The target is Plasmid stabilization system protein: MQKGMLFLIPYGVMAVNDFKERYTKDFLKDLKKIKSDFSLQERLKSKIQEILKNPYHYKSLRNVLKNRRRTHISSFVLIFEVIDSEGVVAFHVFKHHDEVY

The starting binder is a nanobody, numbered sequentially along its chain: QVQLQESGGGLVQAGGSLRLSCAASGRTDNLVAMGWFRQAPGKEREFVTAINLYFGRTNYADSVKGRFTISRDNAKNTAYLQMNSLKPEDTAVYYCAGEELGITSGARDYQYWGQGTQVTVSS

Predicted complex (target, then binder):
Amino acid sequence: MQKGMLFLIPYGVMAVNDFKERYTKDFLKDLKKIKSDFSLQERLKSKIQEILKNPYHYKSLRNVLKNRRRTHISSFVLIFEVIDSEGVVAFHVFKHHDEVY
Amino acid sequence: QVQLQESGGGLVQAGGSLRLSCAASGRTDNLVAMGWFRQAPGKEREFVTAINLYFGRTNYADSVKGRFTISRDNAKNTAYLQMNSLKPEDTAVYYCAGEELGITSGARDYQYWGQGTQVTVSS
């Protein structure tokens, strides 16, 4: 039943609408560093769209960062946080893995 | 600081079209999103649409989906609002807005505002 599908929450189907994006100042600085790399920017755009549709697909970080999740694009790490109460994904980091930590 | 200047408002008959422009100047590299809000007399300012300036992701109020289209020209630091199939209830002052954090529908999250341009849709 199509109207009842909103009450069926199978794995990977959590919301009717995509999450909204928010960029931290640190993330904006990271974006400025890659503005000349068109291929990387397009892959980042695509990955962000995937994350906004289902941010829970990605594993949480451990310890003090457990509210954050990560994925990779090539040698770059993308770190984000799901703020479920606001329907928002906050993007924190997009850096080469050698620059993380 | 960013300055925003709207243009393109006017009087149009129901079913007609208008295109609004919003030119941004100043420290425009701080902007993450540009959007449009509208306010009819005696009503609260309401979200219409916004566009992410980095990746082009858009968000629309339900009342305008399918009729309005937001776009941008980053080389000109300009956002556009194409308004089609206009209705008398679209009559309002339209405000361009800009913000530095990401796409949002809440007016309190926008830091920069234009002066507004009147759109009047006659029946």
């Amino acid at each position: 039943m199509q109207k009842g599908m909103l009450f069926l929450i199978p794995y990977g189907v959590m919301a009717v609408n995509d999450f909204k994006e928010r960029y931290t100042k640190d993330f904006l600085k990271d974006l400025k560093k890659i503005k000349s790399d068109f291929s990387l920017q397009e892959r980042l755009k695509s990955k962000i769209q995937e994350i906004l549709k289902n941010p829970y697909h990605y594993k949480s970080l451990r310890n003090v960062l457990k509210n954050r999740r990560r994925t990779h694009i090539s040698s770059f790490v993308l770190i984000f946080e799901v703020i479920d109460s606001e329907g928002v994904v906050a993007f924190h980091v997009f850096k080469h893995h050698d620059e993380v930590y | 600081q960013v300055q925003l200047q709207e243009s393109g408002g006017g009087l149009v008959q129901a079913g007609g079209s208008l295109r609004l422009s919003c030119a941004a100047s100043g420290r425009t590299d701080n902007l993450v999103a540009m959007g449009w809000f509208r306010q009819a007399p005696g009503k609260e300012r309401e979200f219409v649409t916004a566009i992410n300036l980095y990746f082009g992701r858009t968000n629309y109020a339900d009342s305008v989906k399918g009729r309005f289209t937001i776009s941008r020209d980053n080389a000109k630091n300009t956002a556009y609002l194409q308004m089609n199939s206009l209705k008398p209830e679209d009559t309002a002052v339209y405000y361009c807005a800009g913000e530095e954090l990401g796409i949002t529908s809440g007016a309190r999250d926008y830091q920069y505002w234009g002066q507004g341009t009147q759109v009047t849709v006659s029946s």

All structures and binding effects described here are predicted by computation; none is measured in the laboratory.

## Mutant 1: Y54M, F55L, G102R

In the computational screen, Y54M, F55L and G102R together are predicted to weaken binding greatly. In the starting design, our first reference, CDR2 residue Tyr54 rests on target Leu28 and Leu31, while its neighbor Phe55 nestles among target Tyr23, Leu31, Leu44, Lys45 and Ile48. Gly102 in CDR3 grazes target Glu21. The mutant has no reliable pose, so either the lost rings or the added arginine could be responsible.

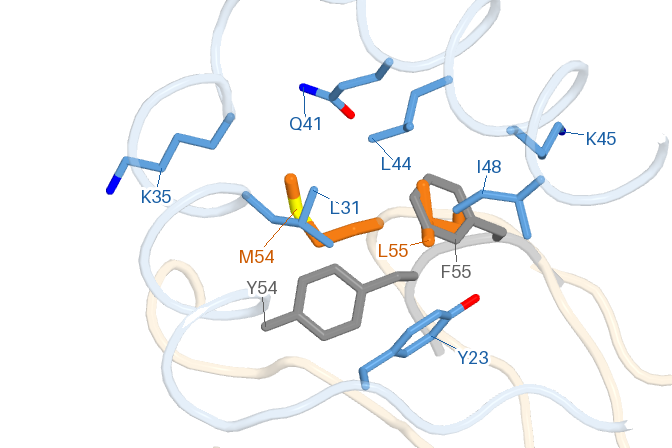
F55L and Y54M near target Tyr23, Leu31 and Ile48, with old side chains gray, new ones orange and target residues blue. Throughout, dashed lines are the polar contacts of just the one model drawn; the text follows the consensus of the predictions, so the two can differ.

## Mutant 2: L101R, I103L, G106D

For L101R, I103L and G106D, all in CDR3, the predicted consequence is a gain in binding. Arg101 keeps the backbone-to-backbone hydrogen bond with target Tyr23 and now lies against target Arg22, despite their like charges. Leu103 meets target Glu21 more fully than isoleucine does, while Asp106 makes no lasting contact. Closer packing along the target strand may explain the gain, though no substitution is isolated. This mutant becomes the reference.

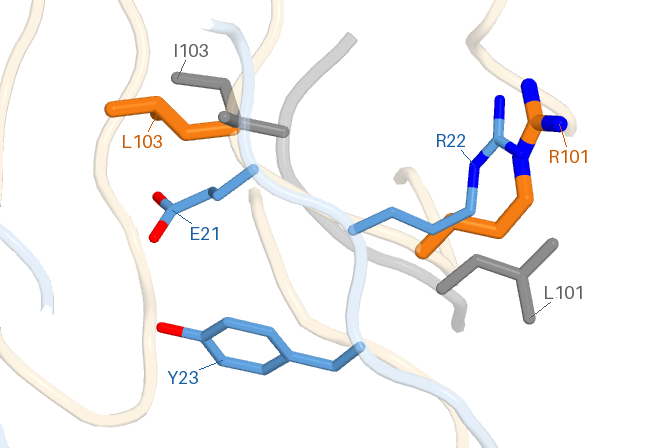
L101R and I103L beside target Glu21, Arg22 and Tyr23.

## Mutant 3: V32T, N52Y, Y54W

When V32T, N52Y and Y54W are modeled, the complex is strongly destabilized and its geometry uncertain. In the reference, CDR1 residue Val32 touches target Tyr23 and Leu28, and CDR2 residue Asn52 hydrogen-bonds to target Glu21 and Tyr23. Threonine brings polarity to a hydrophobic contact, and the two large rings may crowd CDR2.

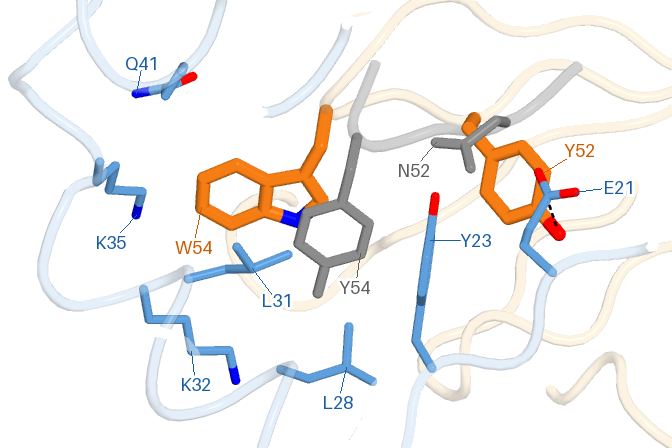
Y54W and N52Y near target Glu21, Tyr23 and Leu31.

## Mutant 4: Y54M

For Y54M alone, computed affinity holds about steady. Methionine keeps the contact with target Leu31, trading target Tyr23 and Leu28 for Lys32. Binder Asn52 loses its hydrogen bond to target Glu21, but binder Phe55, Arg57 and Leu103 gain contacts, perhaps in compensation. The reference keeps Tyr54.

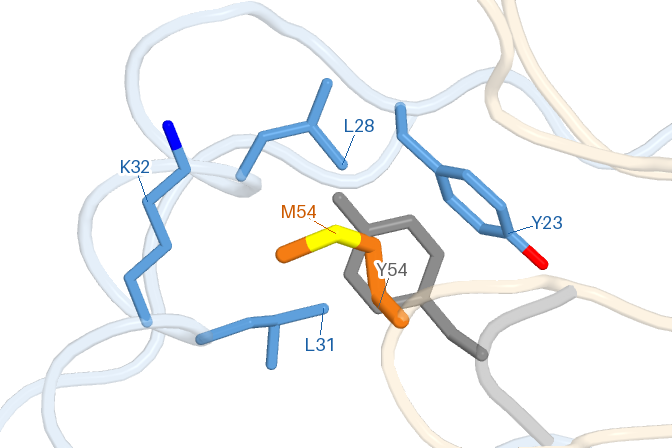
Y54M with target Tyr23, Leu28, Leu31 and Lys32.

## Mutant 5: Y54T, F55Y, T104N

Swapping in Y54T, F55Y and T104N is expected to leave a much weaker binder, with no dependable pose. Thr104 in CDR3 has no steady target partner, so suspicion falls on CDR2. Threonine may be too short to cover the target leucines, and tyrosine adds a hydroxyl to largely hydrophobic surroundings.

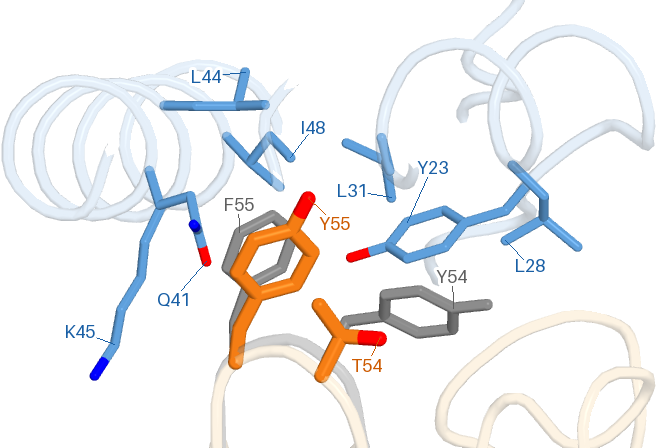
F55Y and Y54T laid onto the reference pose, near target Tyr23, Leu28 and Leu31.

## Mutant 6: V32A, R101E

V32A with R101E is predicted to weaken binding sharply. Binder Glu101 might seem a natural partner for target Arg22, yet no convincing complex emerges. Alanine may remove useful packing against target Tyr23 and Leu28, but the two effects cannot be separated.

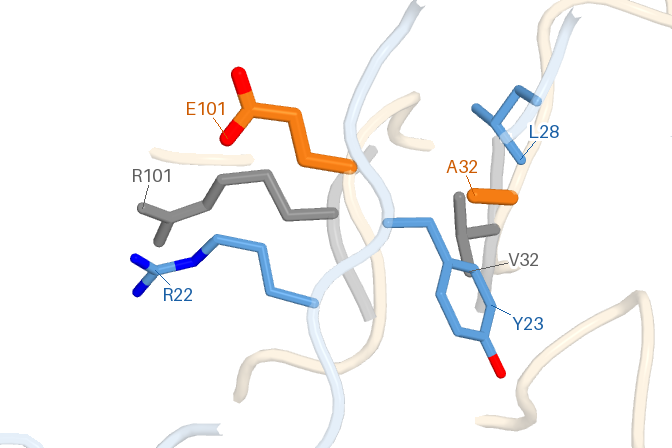
R101E and V32A with target Arg22, Tyr23 and Leu28.

## Mutant 7: D29E

D29E makes essentially no difference to predicted complex formation. Asp29 in CDR1 forms a salt bridge with target Lys32, which the longer glutamate only brushes. That precise pairing appears dispensable when the negative charge remains. The reference keeps Asp29.

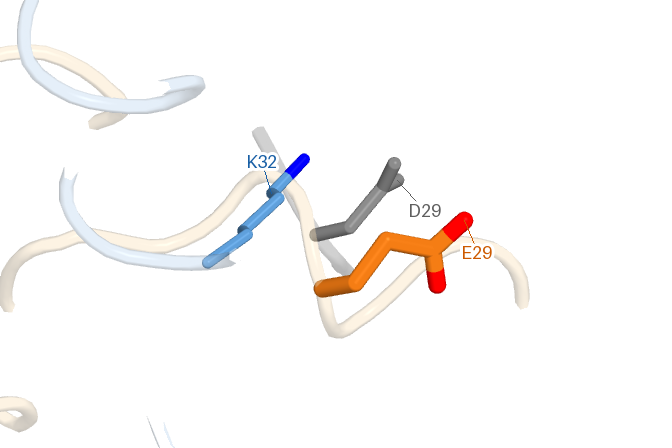
D29E beside target Lys32.

## Mutant 8: G102R

When G102R is modeled alone, the complex is severely destabilized, leaving no trustworthy pose. Binder Gly102 hardly contacts target Glu21, but it adjoins the backbone pairing with target Tyr23. Glycine's small size or conformational freedom probably permits this close approach. G102R could by itself account for the first mutant's result.

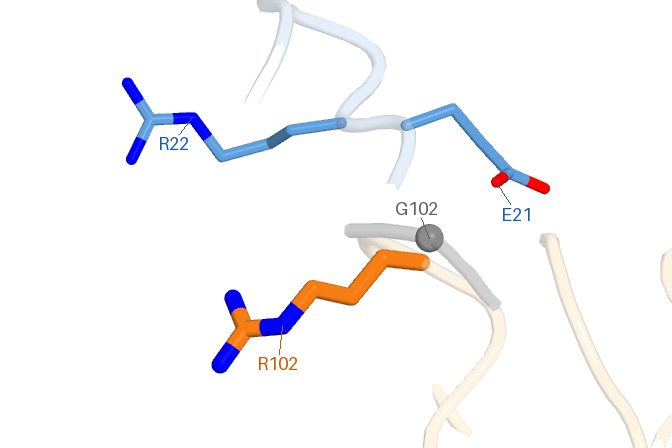
G102R beside target Glu21 and Arg22.

## Mutant 9: Y54F, E99N

For Y54F with E99N, computed affinity improves. Binder Phe54 leaves target Tyr23 but stays on Leu28 and Leu31, a surface suited to a nonpolar ring. Position 99 in CDR3 has no steady contact before or after. Elsewhere, binder Asp29 and Leu103 gain backbone hydrogen bonds to target Lys32 and Glu21 respectively, and binder Arg57 reaches target Gln49. Either substitution may contribute, and both enter the reference.

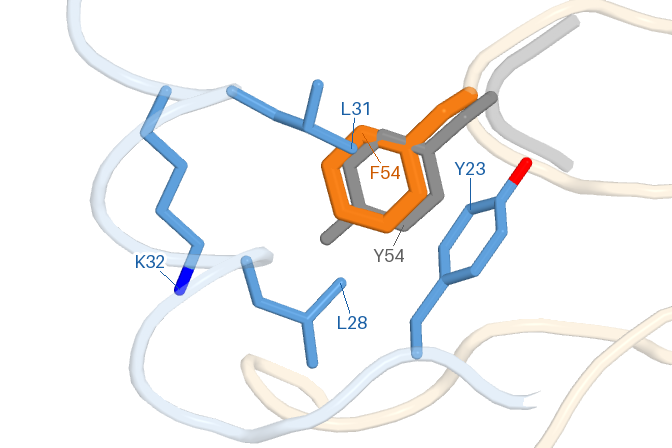
Y54F with target Tyr23, Leu28, Leu31 and Lys32.

## Mutant 10: V32Y, F54V, F55L

Introducing V32Y, F54V and F55L is expected to give a far weaker binder, which cannot be placed reliably. Both CDR2 rings give way to smaller side chains that may cover the target helices poorly. Tyrosine may also overfill the space that binder Val32 occupies beside target Tyr23 and Leu28.

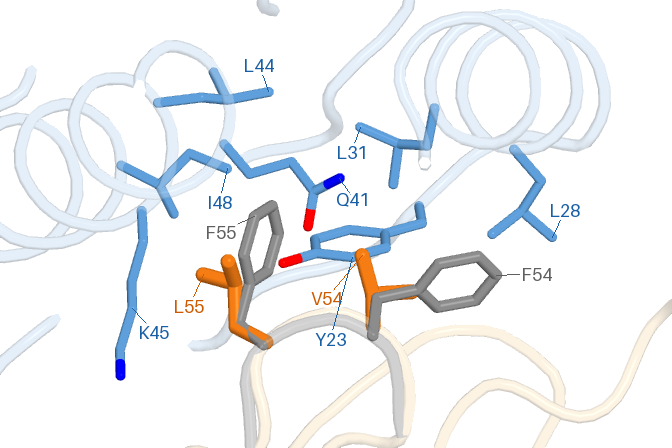
F55L and F54V laid onto the reference pose, near target Leu28, Leu31 and Leu44.

## Mutant 11: D29Y, D106T

In the screen, D29Y with D106T is predicted to weaken binding drastically, and the pose becomes uncertain. In the current reference, binder Asp29 has a backbone hydrogen bond to target Lys32, and binder Asp106 now forms a salt bridge with target Lys20. Removing negative charge near both lysines is a plausible cause.

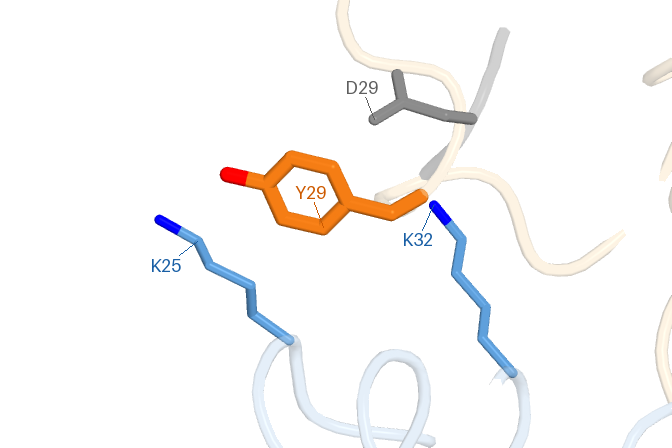
D29Y near target Lys25 and Lys32.

## Mutant 12: D29A

For D29A, the computed consequence is a loss in binding. The backbone hydrogen bond to target Lys32 gives way to a glancing contact. Since glutamate is tolerated in an earlier reference, negative charge at this CDR1 position probably helps hold the loop near the lysine.

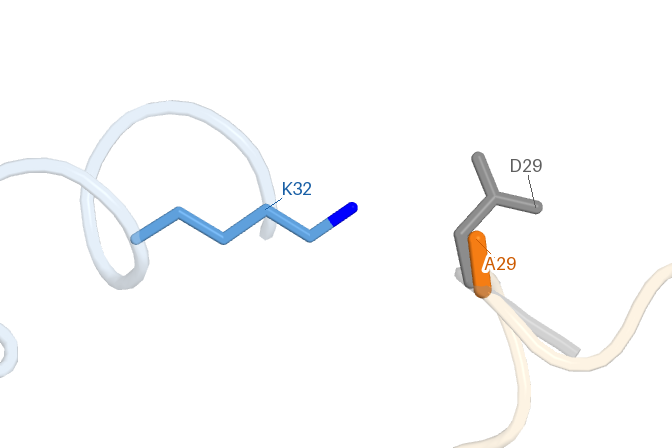
D29A beside target Lys32.

## Mutant 13: G102V, D106N

When G102V and D106N are modeled, the complex is greatly destabilized and has no clear arrangement. Valine adds a branched side chain near target Glu21, and neutral asparagine cannot keep the salt bridge to target Lys20. Either could unseat CDR3.

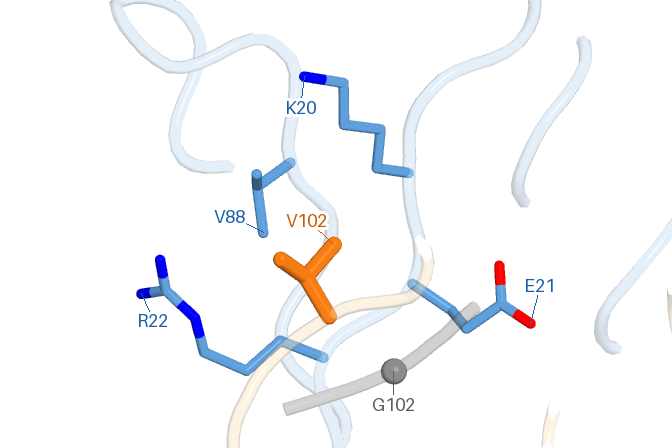
G102V with target Lys20, Glu21, Arg22 and Val88.

## Mutant 14: R57T

For R57T, predicted affinity improves. Arg57 in CDR2 forms a salt bridge with target Glu21 and leans on target Gln49, whereas threonine merely skims target Lys45 and Gln49. These contacts do not explain the gain, but a visible salt bridge evidently need not mark the best residue for a position. Thr57 joins the reference.

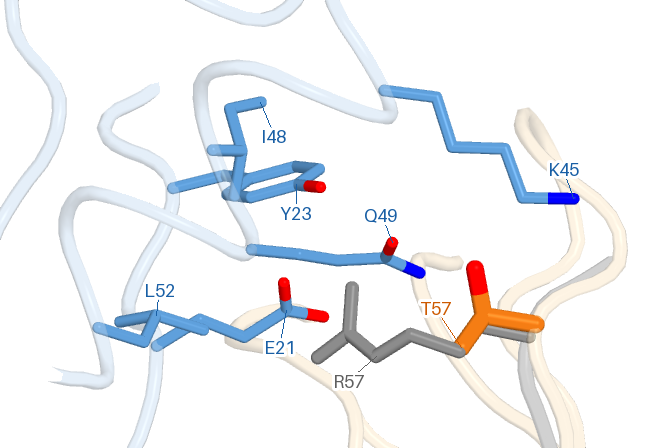
R57T near target Glu21, Lys45 and Gln49.

## Mutant 15: F55W, L103R, T104Q

Swapping in F55W, L103R and T104Q is expected to leave a much poorer binder with no settled pose. Binder Phe55 is surrounded by target Tyr23, Leu31, Gln41, Leu44, Lys45 and Ile48, so tryptophan may not fit. The CDR3 substitutions could also disturb Leu103's backbone hydrogen bond to target Glu21.

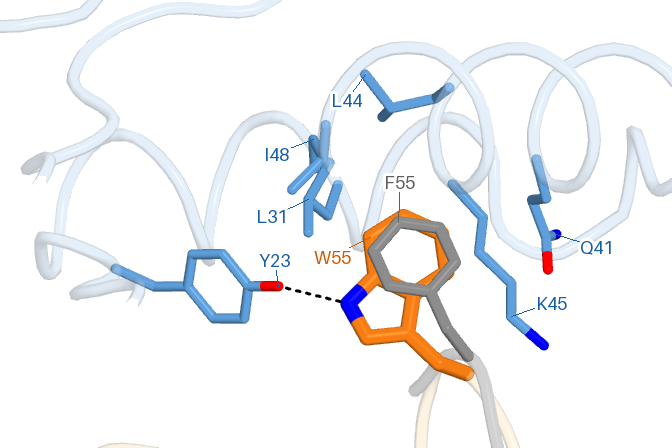
F55W among target Tyr23, Leu31, Leu44 and Ile48.

## Mutant 16: V32L, F55W, R101P

Together, V32L, F55W and R101P are predicted to weaken binding severely, with no credible pose. Proline lacks an amide hydrogen and restricts the chain, which may break CDR3's backbone pairing with target Tyr23. Leucine and tryptophan also add bulk near that tyrosine, so the cause remains open.

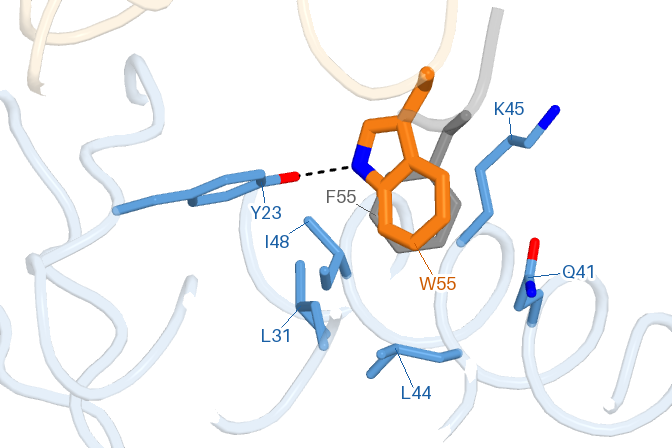
F55W with target Tyr23, Gln41, Lys45 and Ile48.

## Mutant 17: G102K

G102K brings a large predicted loss in complex formation, and the binder's placement is unresolved. Like arginine, lysine might in principle attract target Glu21. That both fare so badly suggests CDR3 needs glycine's compactness or flexibility more than an opposite charge.

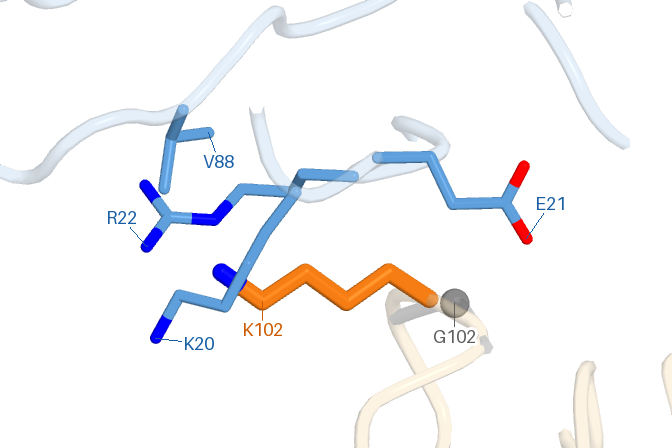
G102K laid onto the reference pose, near target Lys20, Glu21 and Arg22.

## What the target wants

The best design is mutant 14, which carries Y54F, R57T, E99N, L101R, I103L and G106D and is predicted to bind far better than the start, in a confidently modeled complex.

Its sequence is: QVQLQESGGGLVQAGGSLRLSCAASGRTDNLVAMGWFRQAPGKEREFVTAINLFFGTTNYADSVKGRFTISRDNAKNTAYLQMNSLKPEDTAVYYCAGNERGLTSDARDYQYWGQGTQVTVSS

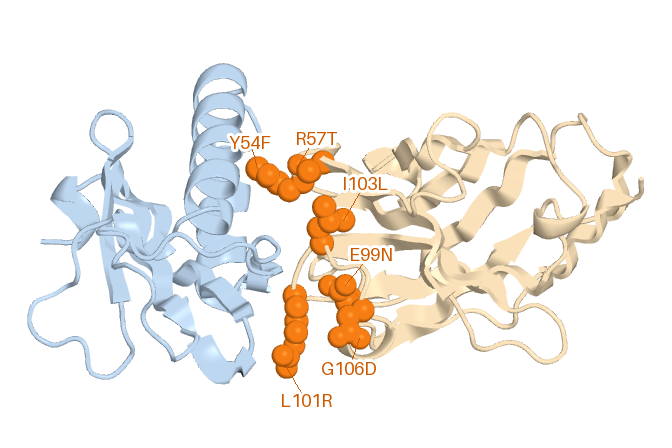
The final complex, with the target pale blue, the binder pale orange and side chains that differ from the start as orange spheres.

Against the target helices, the predictions favor a hydrophobic CDR2. Binder Phe55 makes the broadest contact, and every mutant replacing it fares badly, although none changes it alone. Phenylalanine at binder position 54 covers target Leu31 and Gln41 in the final model, and methionine there does about as well as tyrosine. The favored design keeps compact Val32 against target Tyr23 and Leu28, and polar Asn52 bonded to target Glu21 and Tyr23. Threonine is preferred to arginine at binder position 57.

Along the target strand, the predictions favor backbone hydrogen bonds from binder Arg101 and Leu103 to target Tyr23 and Glu21, with glycine between them. Acidic binder residues meet the lysines: Asp29 lies by target Lys32, while Asp106 and Asp109 form salt bridges with target Lys20.

The clearest things to avoid in the binder are a long, positive side chain at 102 and loss of the acid at 29. On the weaker evidence of combined substitutions, the predictions also discourage replacing Val32, Asn52, Phe55 or Asp106, or putting proline or glutamate at 101.